# An Antibody Interface with a RelE/StbE Toxin

The target was an addiction module toxin of the RelE/StbE family, from the unclassified Parcubacteria group.

Target sequence: MASVKWSEDALKDLGRIDFVIAERIAAKVTWLEENFADIVPEKLHRDLSGLYKLRVGDYRVEYSVRGDFIIIEAVGHRRDIYRS

Starting antibody Fv, numbered sequentially along each chain: VH: DVQLQESGPSLVKPSQTLSLTCSVTGDSIRSYSWSWIRKFPGNRLEYMGYVLDSGPEGYNPSLKSRISITRDTSKNQYYLDLNSVTTEDTATYYCANGVFDYWGQGTLVTVSA VL: DIVLTQSPATLSVTPGNSVSLSCRASQSVNSILHWYQQKSHESPRLLIKYASSLLSGIPSRFSGSGSGTDFTLSINSVETEDFGMYFCQQRYLGSMTFGGGTKLEIK

Predicted starting complex, target first:
């Protein structure tokens, strides 16, 4: 049902990450896509920004949901993700 | 400035073990995953596997029973061992860093009786 | 495994003309598709990450487009140093494969 789309900014973020680690992040994003109907998304911020987070080890994936699409907005190390 | 250089034999006999070294200068092998890739006659590329400082190695399933990738951080080197080679393992072997922007020059290994 | 099919296998072009090289995946790789150049007697050189992001130092005559299963590398006004092999590569879902390559040669 839900389909993942990677924003251009998120793909640039992946480009700065070691390919082995980026593979692990992408696999978890696919897990999110496959299981989205059965999870409660974790909000990134308490306000109603519409942004959610997915944790992958020391990395964080920030995403939004628009209709049937999961939009990957940013990827980064937990300490550095707010730079872009 | 990061540089990678492959070294090892250029000729290996069938059934032997192919052993190659990648020497890295200008960065620590702790900085990335470190990979081996090979190019067959006819220009087909195959990803062989990687070693990662903080995690387990990963290998192409087609090679899993024959391949070992190891490292020596004190020498800033990592290694490929490919067991039980056949003439089908004749290829140019490359080492590369984990974002694939630095590659070695490649070393041709011929497997021939 | 995800199979990447590159076409054409060989592309003959007169310098100054523009070309497009195709890479088609057997299943969606989203945009996790990379392009490499390899000239004779050289190592592969990464040109484009994630379908369309040109690496620093790569001439702007190179561009990439596509998503899902269909990807294109375009070279506007081919120069003599551009001749060689071009490979696409995917790294989606723990899989990593290369396409069979397109040879770009002088007409």
């Amino acid at each position: 049902m839900a389909s993942v789309k990677w924003s251009e900014d998120a793909l640039k973020d992946l480009g700065r990450i070691d390919f082995v680690i980026a593979e692990r992040i992408a696999a978890k994003v696919t897990w999110l896509e496959e299981n989205f109907a059965d999870i409660v998304p974790e909000k990134l911020h308490r306000d109603l920004s519409g942004l959610y987070k997915l944790r992958v080890g020391d990395y964080r994936v920030e995403y939004s949901v628009r209709g049937d699409f999961i939009i990957i907005e940013a990827v980064g190390h937990r300490r550095d993700i707010y730079r872009s | 400035d990061v540089q990678l250089q492959e070294s090892g034999p250029s000729l290996v006999k069938p059934s032997q073990t192919l052993s190659l070294t990648c020497s890295v200068t200008g960065d620590s092998i702790r900085s990335y995953s470190w990979s081996w890739i090979r190019k067959f006659p006819g220009n087909r590329l195959e990803y062989m596997g990687y070693v990662l400082d903080s995690g387990p190695e990963g290998y192409n399933p087609s090679l899993k029973s024959r391949i070992s990738i190891t490292r020596d951080t004190s020498k800033n080197q990592y290694y490929l061992d490919l067991n039980s080679v056949t003439t089908e393992d004749t290829a140019t072997y490359y080492c590369a860093n984990g974002v694939f922007d630095y590659w070695g020059q490649g070393t041709l290994v011929t497997v021939s009786a | 495994d995800i199979v990447l099919t590159q076409s054409p296998a060989t592309l003959s072009v007169t310098p100054g003309n523009s070309v497009s090289l195709s890479c088609r995946a057997s299943q969606s790789v989203n945009s996790i598709l990379h392009w490499y150049q390899q000239k004779s007697h050289e190592s592969p050189r990464l040109l484009i990450k994630y379908a369309s992001s040109l690496l620093s130092g790569i001439p702007s005559r190179f561009s990439g487009s596509g998503s899902g299963t269909d990807f294109t590398l375009s070279i506007n006004s081919v120069e003599t140093e551009d001749f060689g092999m071009y490979f696409c590569q995917q790294r989606y879902l723990g899989s990593m494969t290369f396409g069979g390559g397109t040879k770009l040669e002088i007409k």

All structures and effects on binding described here were computed, and none was measured at the bench.

## The heavy-chain loops and their light-chain neighbours

The first mutant changed heavy-chain Gly98 to Ser and was predicted to be harmful. Gly98, in CDR-H3, formed a backbone-to-backbone hydrogen bond with target Phe19, whereas the serine mutant could not be placed reliably. Such a close approach may leave no room for a side chain. The starting design remained the template, the best design so far.

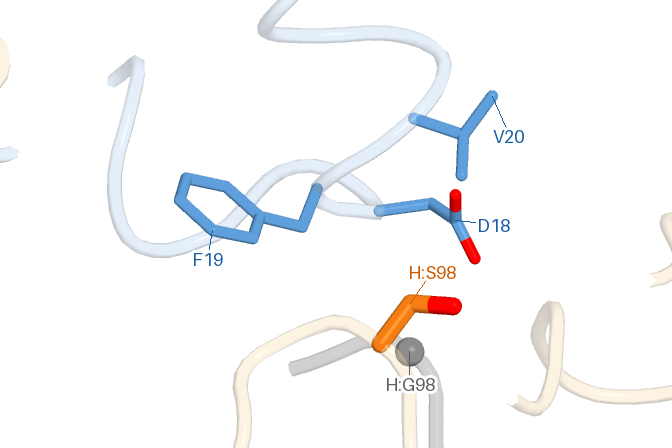
Heavy-chain Gly98 to Ser near target Asp18, Phe19 and Val20, with the old side chain gray, the new one orange and target residues blue. Here and below, any dashes link polar atoms that lie close in one sampled model; the discussion ignores those that don't recur across predictions.

Heavy-chain Tyr32 to Gln, with light-chain Asn30 to His, came out ahead in the prediction. Tyr32 had only grazed target Asp18, while Gln32 packed against it and made a backbone hydrogen bond. His30 likewise turned a faint contact with target Val4 and Trp6 into packing, and hydrogen-bonded to the Val4 backbone. Either substitution could have supplied the gain, and both entered the template.

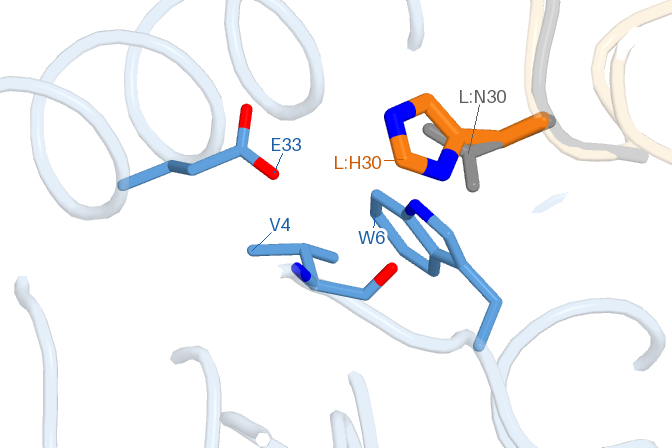
Light-chain Asn30 to His near target Val4, Trp6 and Glu33.

Changing heavy-chain Leu52 to His and light-chain Gly94 to Ala was predicted to be harmful. Leu52 had rested on target Val20, and the Gly94 backbone had bonded to target Glu23. The mutant gave no dependable pose. A polar ring may suit valine less well than leucine does, but the two effects could not be separated.

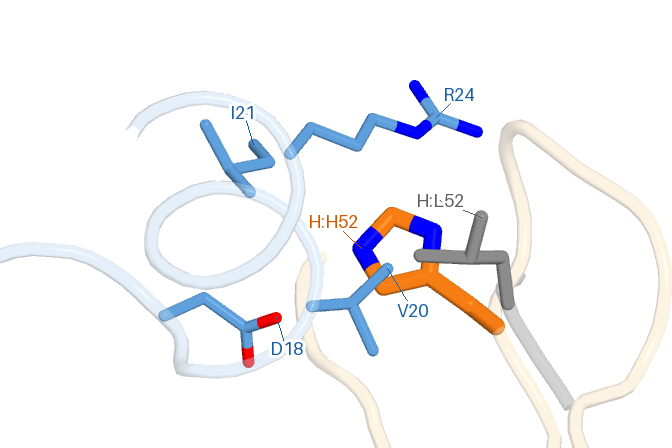
Heavy-chain Leu52 to His near target Asp18, Val20, Ile21 and Arg24.

Heavy-chain Gly98 to His, together with heavy-chain Val99 to Met, fell far behind in the prediction. Val99 had merely brushed target Ile17, Asp18 and Phe19, while Gly98 held the backbone bond to Phe19. The complex became uncertain, plausibly because larger side chains crowded this segment.

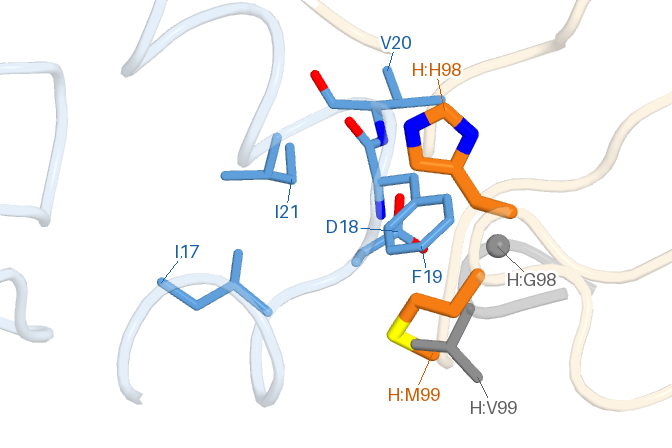
Heavy-chain Gly98 to His and Val99 to Met, laid onto the earlier pose beside target residues Ile17 to Ile21.

Heavy-chain Gly98 to Asn, on its own, was predicted to be very harmful. Again no convincing pose emerged. Although asparagine can form hydrogen bonds, it apparently could not replace glycine's close backbone approach to target Phe19.

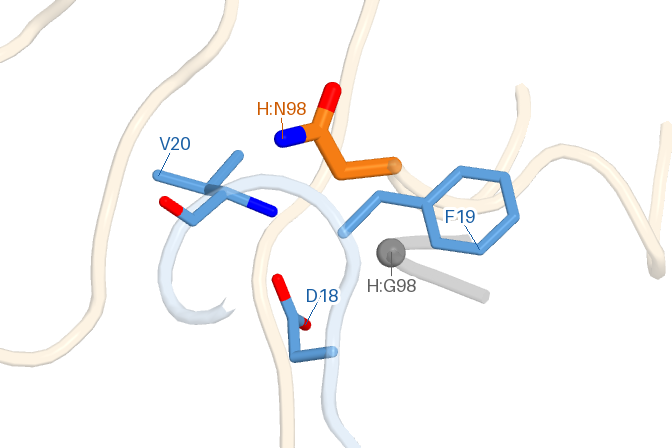
Heavy-chain Gly98 to Asn, laid onto the earlier pose near target Asp18, Phe19 and Val20.

## Contacts with target Trp6, Phe19 and Glu23

Light-chain Ile32 to Phe was predicted to be helpful. In the template, this CDR-L1 isoleucine packed on target Trp6. Phenylalanine reached both Trp6 and Ala26, suggesting that its broad ring covered this nonpolar patch better. Elsewhere, heavy-chain Gln32 gained a hydrogen bond to target Tyr59, and light-chain Tyr92 lost one to target Thr30. Phe32 was carried forward.

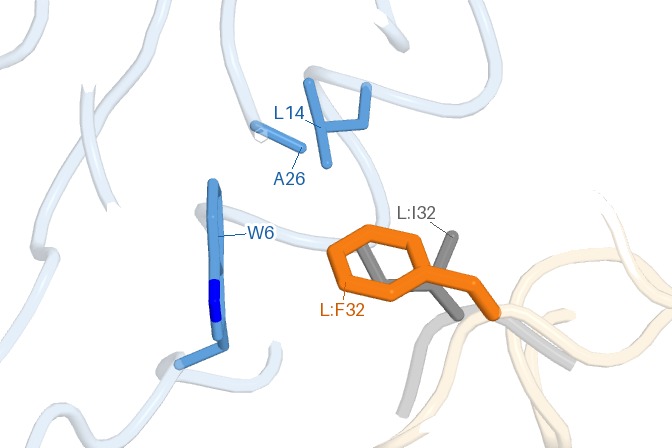
Light-chain Ile32 to Phe near target Trp6, Leu14 and Ala26.

The mutant combining heavy-chain Gly98 to Ala and Phe100 to Leu came out far behind in the prediction. Both original residues had contacted target Phe19, one through its backbone and the other by packing. No reliable pose remained, consistent with the earlier sensitivity of position 98, although leucine might have contributed.

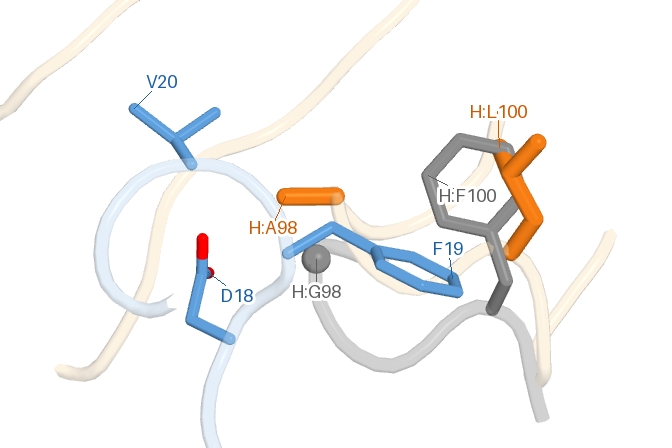
Heavy-chain Gly98 to Ala and Phe100 to Leu, laid onto the earlier pose near target Asp18, Phe19 and Val20.

Heavy-chain Arg30 to Tyr, paired with light-chain Tyr92 to Ile, was predicted to be harmless. Tyr30 kept the packing on target Arg16, removed a close pairing of positive charges and added a backbone bond to target Asp18. Position 92 traded a faint contact with target Thr30 for one with Glu23. These seemingly favorable changes brought no net gain, and the template stood.

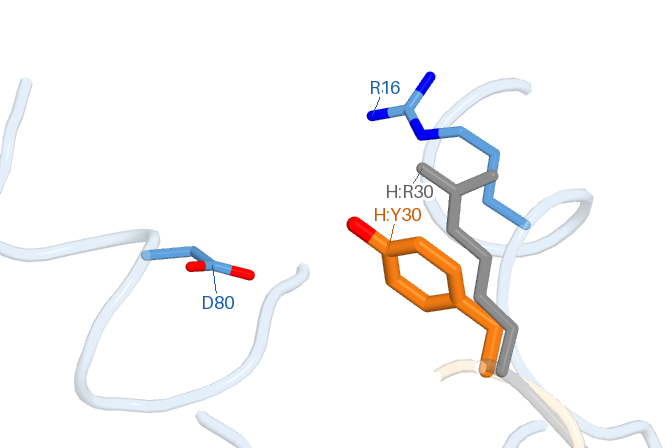
Heavy-chain Arg30 to Tyr near target Arg16 and Asp80.

Light-chain Arg91 to Ser and Gly94 to Ser, both in CDR-L3, came out far ahead in the prediction. Ser91 still packed on target Phe19, and Ser94 packed on target Glu23, which glycine had by then only skimmed. Heavy-chain Tyr50 gained a hydrogen bond to target Arg24, and light-chain His30 and Tyr92 gained packing on target Trp6 and Ala26, respectively. Some packing was lost, including that of heavy-chain Leu52 on target Val20. Removing the bulky arginine may have let the interface settle, though neither substitution was tested alone. This mutant became the template.

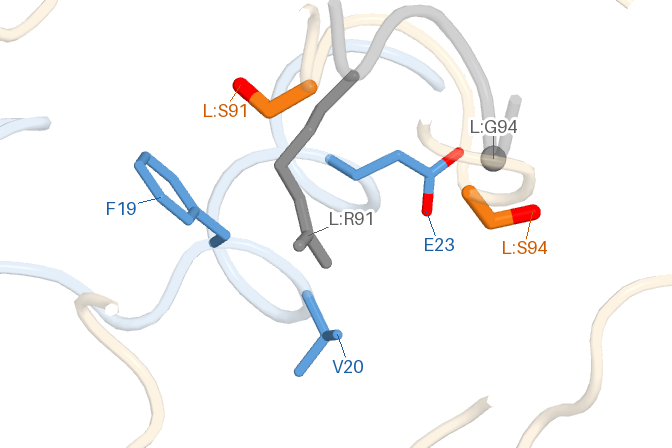
Light-chain Arg91 to Ser and Gly94 to Ser near target Phe19, Val20 and Glu23.

Three light-chain substitutions, Ser53 to Gln, Ser91 to Asn and Ser95 to Pro, were together predicted to be helpful. Position 53, previously without a steady contact, now hydrogen-bonded to the backbone of target Leu11. Asn91 kept the packing on target Phe19 and also bonded to its backbone. The longer amide side chains presumably reached atoms that serine could not, while Pro95, barely meeting target Glu23, may have stiffened the loop. Light-chain Ser94 exchanged packing on Glu23 for a backbone bond, and light-chain Tyr50 lost its packing on Leu11. All three substitutions were retained.

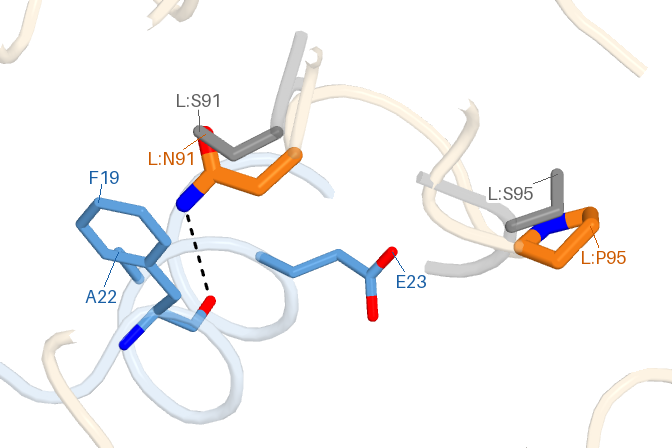
Light-chain Ser91 to Asn and Ser95 to Pro near target Phe19, Ala22 and Glu23.

Heavy-chain Pro56 to Glu with light-chain Leu93 to Arg finished level in the prediction. Glu56 formed a salt bridge with target Arg24 where proline had made no lasting contact. Arg93, like leucine, stayed at the fringe of target Glu23, also grazing Thr30. Exposed salt bridges often add little because water competes for the charges, which may explain the result. The template was unchanged.

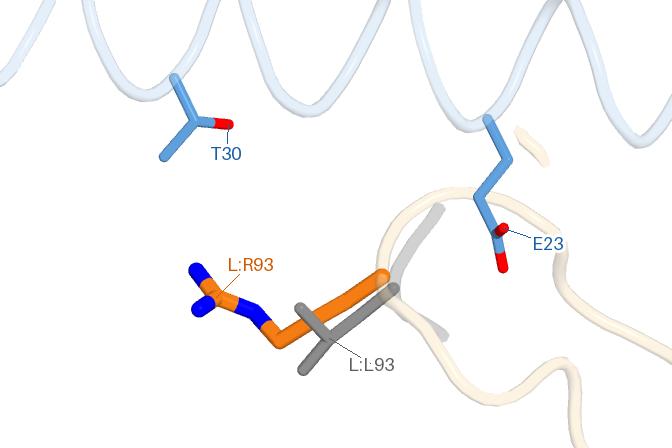
Light-chain Leu93 to Arg near target Glu23 and Thr30.

## The aromatic side chains and surrounding loops

Heavy-chain Phe100 to Ile, combined with light-chain Phe32 to Ser and Ser94 to Asn, was predicted to be very harmful. Phe100 had packed on target Phe19, Phe32 had covered target Trp6, Leu14 and Ala26, and the Ser94 backbone had bonded to target Glu23. The mutant could not be positioned with confidence. Losing the broad nonpolar cover of Phe32 was a plausible cause, but was not isolated.

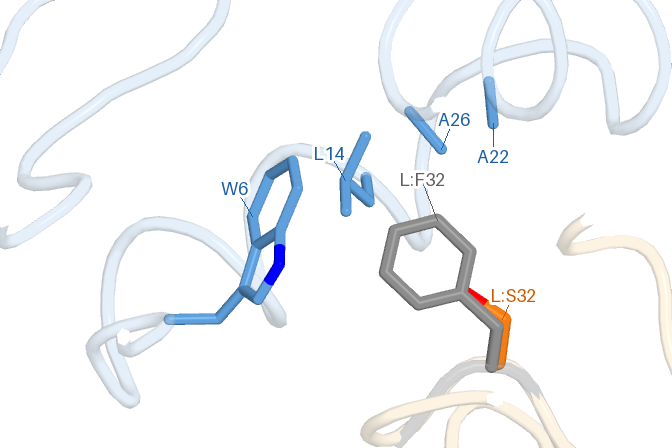
Light-chain Phe32 to Ser, laid onto the earlier pose near target Trp6, Leu14, Ala22 and Ala26.

Heavy-chain Phe100 to Leu alone was predicted to be harmless. Leucine preserved the packing on target Phe19, and heavy-chain Val99 now packed there too, so an aromatic ring seemed unnecessary. This pointed to Ala98 as the likely problem in the earlier double mutant, although the template had since changed. Phe100 was kept.

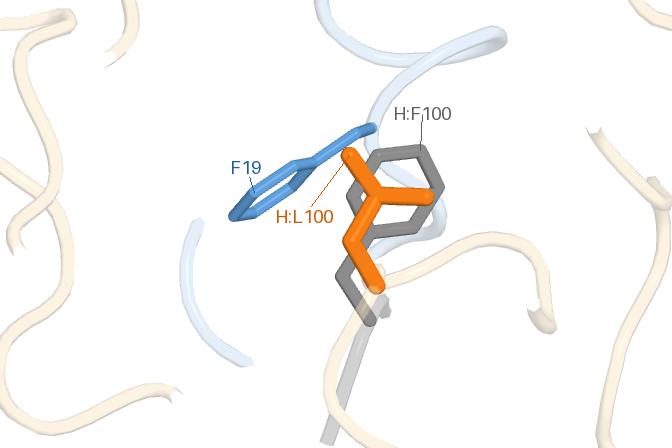
Heavy-chain Phe100 to Leu beside target Phe19.

Heavy-chain Val99 to Lys, with light-chain Ser31 to Ile and Tyr50 to Trp, came out far behind in the prediction. Lys99 packed against target Arg16, bringing like charges together where valine had made only light contacts nearby. Ile31 kept serine's contact with target Leu11, and Trp50 added target Ala22 to tyrosine's contacts with Leu14, Gly15 and Phe19. However, light-chain Lys49 lost its packing on Gly15, and light-chain Gln53 lost its bond to Leu11. Repulsion or crowding may have outweighed the added contacts.

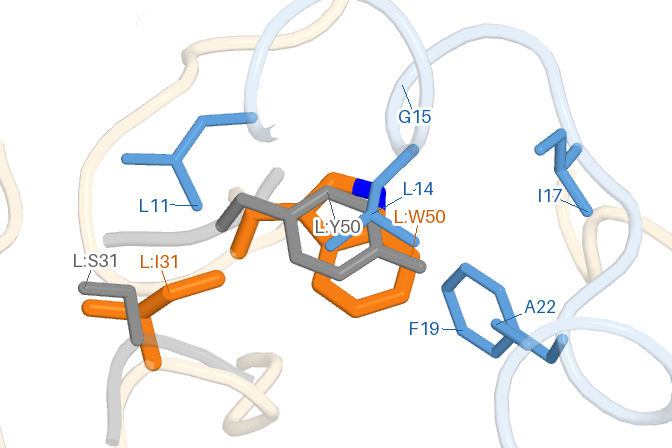
Light-chain Tyr50 to Trp and Ser31 to Ile near target Leu11, Leu14, Gly15, Ile17, Phe19 and Ala22.

Light-chain Gln53 to Tyr was predicted to be harmless but was not adopted. Tyrosine lost the hydrogen bond to the target Leu11 backbone and found no stable replacement. That bond therefore seemed dispensable, and probably did not explain the earlier triple mutant's gain.

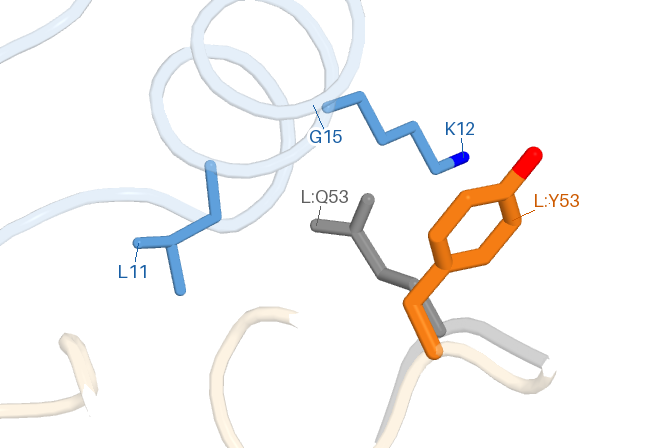
Light-chain Gln53 to Tyr near target Leu11, Lys12 and Gly15.

Changing heavy-chain Tyr50 to Asp and light-chain Ser31 to Trp was predicted to be very harmful. Asp50 still met target Val20 but lost the hydrogen bond to target Arg24, despite its complementary charge. Trp31 added target Trp6 to the existing Leu11 contact. Heavy-chain Leu52 gained packing on target Val20 and Ile21, but heavy-chain Gln32 lost its bonds to target Asp18 and Tyr59. A carboxylate against valine, or the bulk of tryptophan, may have disturbed the fit.

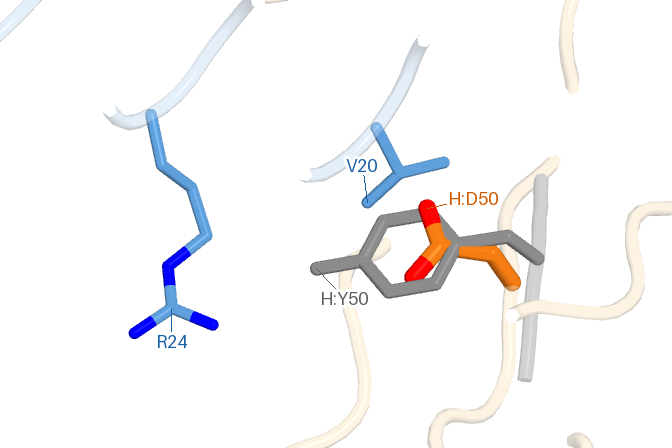
Heavy-chain Tyr50 to Asp near target Val20 and Arg24.

Light-chain Leu93 to Val and Ser94 to Gln together came out level in the prediction. Position 93 remained peripheral, and Gln94 packed on target Glu23 in place of serine's backbone bond. Light-chain Met96 supplied a backbone bond to Glu23 instead, while light-chain Tyr92 shifted its hydrogen bond from target Thr30 to Trp6. The loop appeared to have exchanged comparable contacts, and the template stayed.

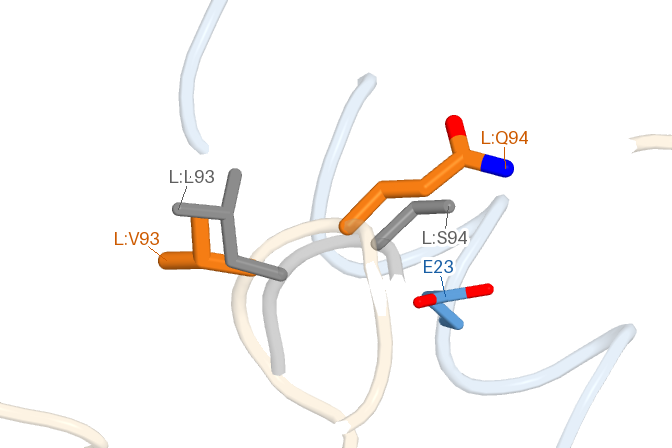
Light-chain Ser94 to Gln and Leu93 to Val beside target Glu23.

## The interface as a whole

The best design carried heavy-chain Gln32 and light-chain His30, Phe32, Gln53, Asn91, Ser94 and Pro95. It came out far ahead of the start in the prediction, with a confidently modelled interface.

Final sequence: VH: DVQLQESGPSLVKPSQTLSLTCSVTGDSIRSQSWSWIRKFPGNRLEYMGYVLDSGPEGYNPSLKSRISITRDTSKNQYYLDLNSVTTEDTATYYCANGVFDYWGQGTLVTVSA VL: DIVLTQSPATLSVTPGNSVSLSCRASQSVHSFLHWYQQKSHESPRLLIKYASQLLSGIPSRFSGSGSGTDFTLSINSVETEDFGMYFCQQNYLSPMTFGGGTKLEIK

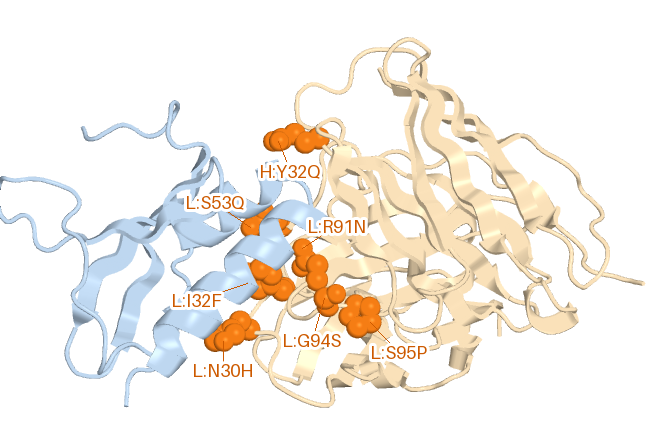
The final complex, with the target pale blue, the binder pale orange and side chains that differ from the start as orange spheres.

The predictions favored a binder built around target Phe19. Heavy-chain Gly98 met its backbone, while heavy-chain Phe100 or Leu100 and light-chain His34, Tyr50, Gln89 and Met96 packed around it. At light-chain position 91, the leading designs had a compact polar residue, serine or asparagine, in place of arginine.

On one flank, the predictions favored light-chain Phe32 over the nonpolar patch of target Trp6, Leu14 and Ala26, with light-chain His30 alongside. On the other, heavy-chain Gln32 and Ser33 offered hydrogen bonds to target Asp18, and heavy-chain Tyr50 both packed on target Val20 and bonded to Arg24. Light-chain positions 53 and 93 tolerated variety.

The clearest thing to avoid was any side chain at heavy-chain position 98. With less certainty, since they were tested only in combinations, the predictions also disfavored lysine near target Arg16, aspartate against target Val20, serine at light-chain position 32, and added bulk at light-chain positions 31 and 50.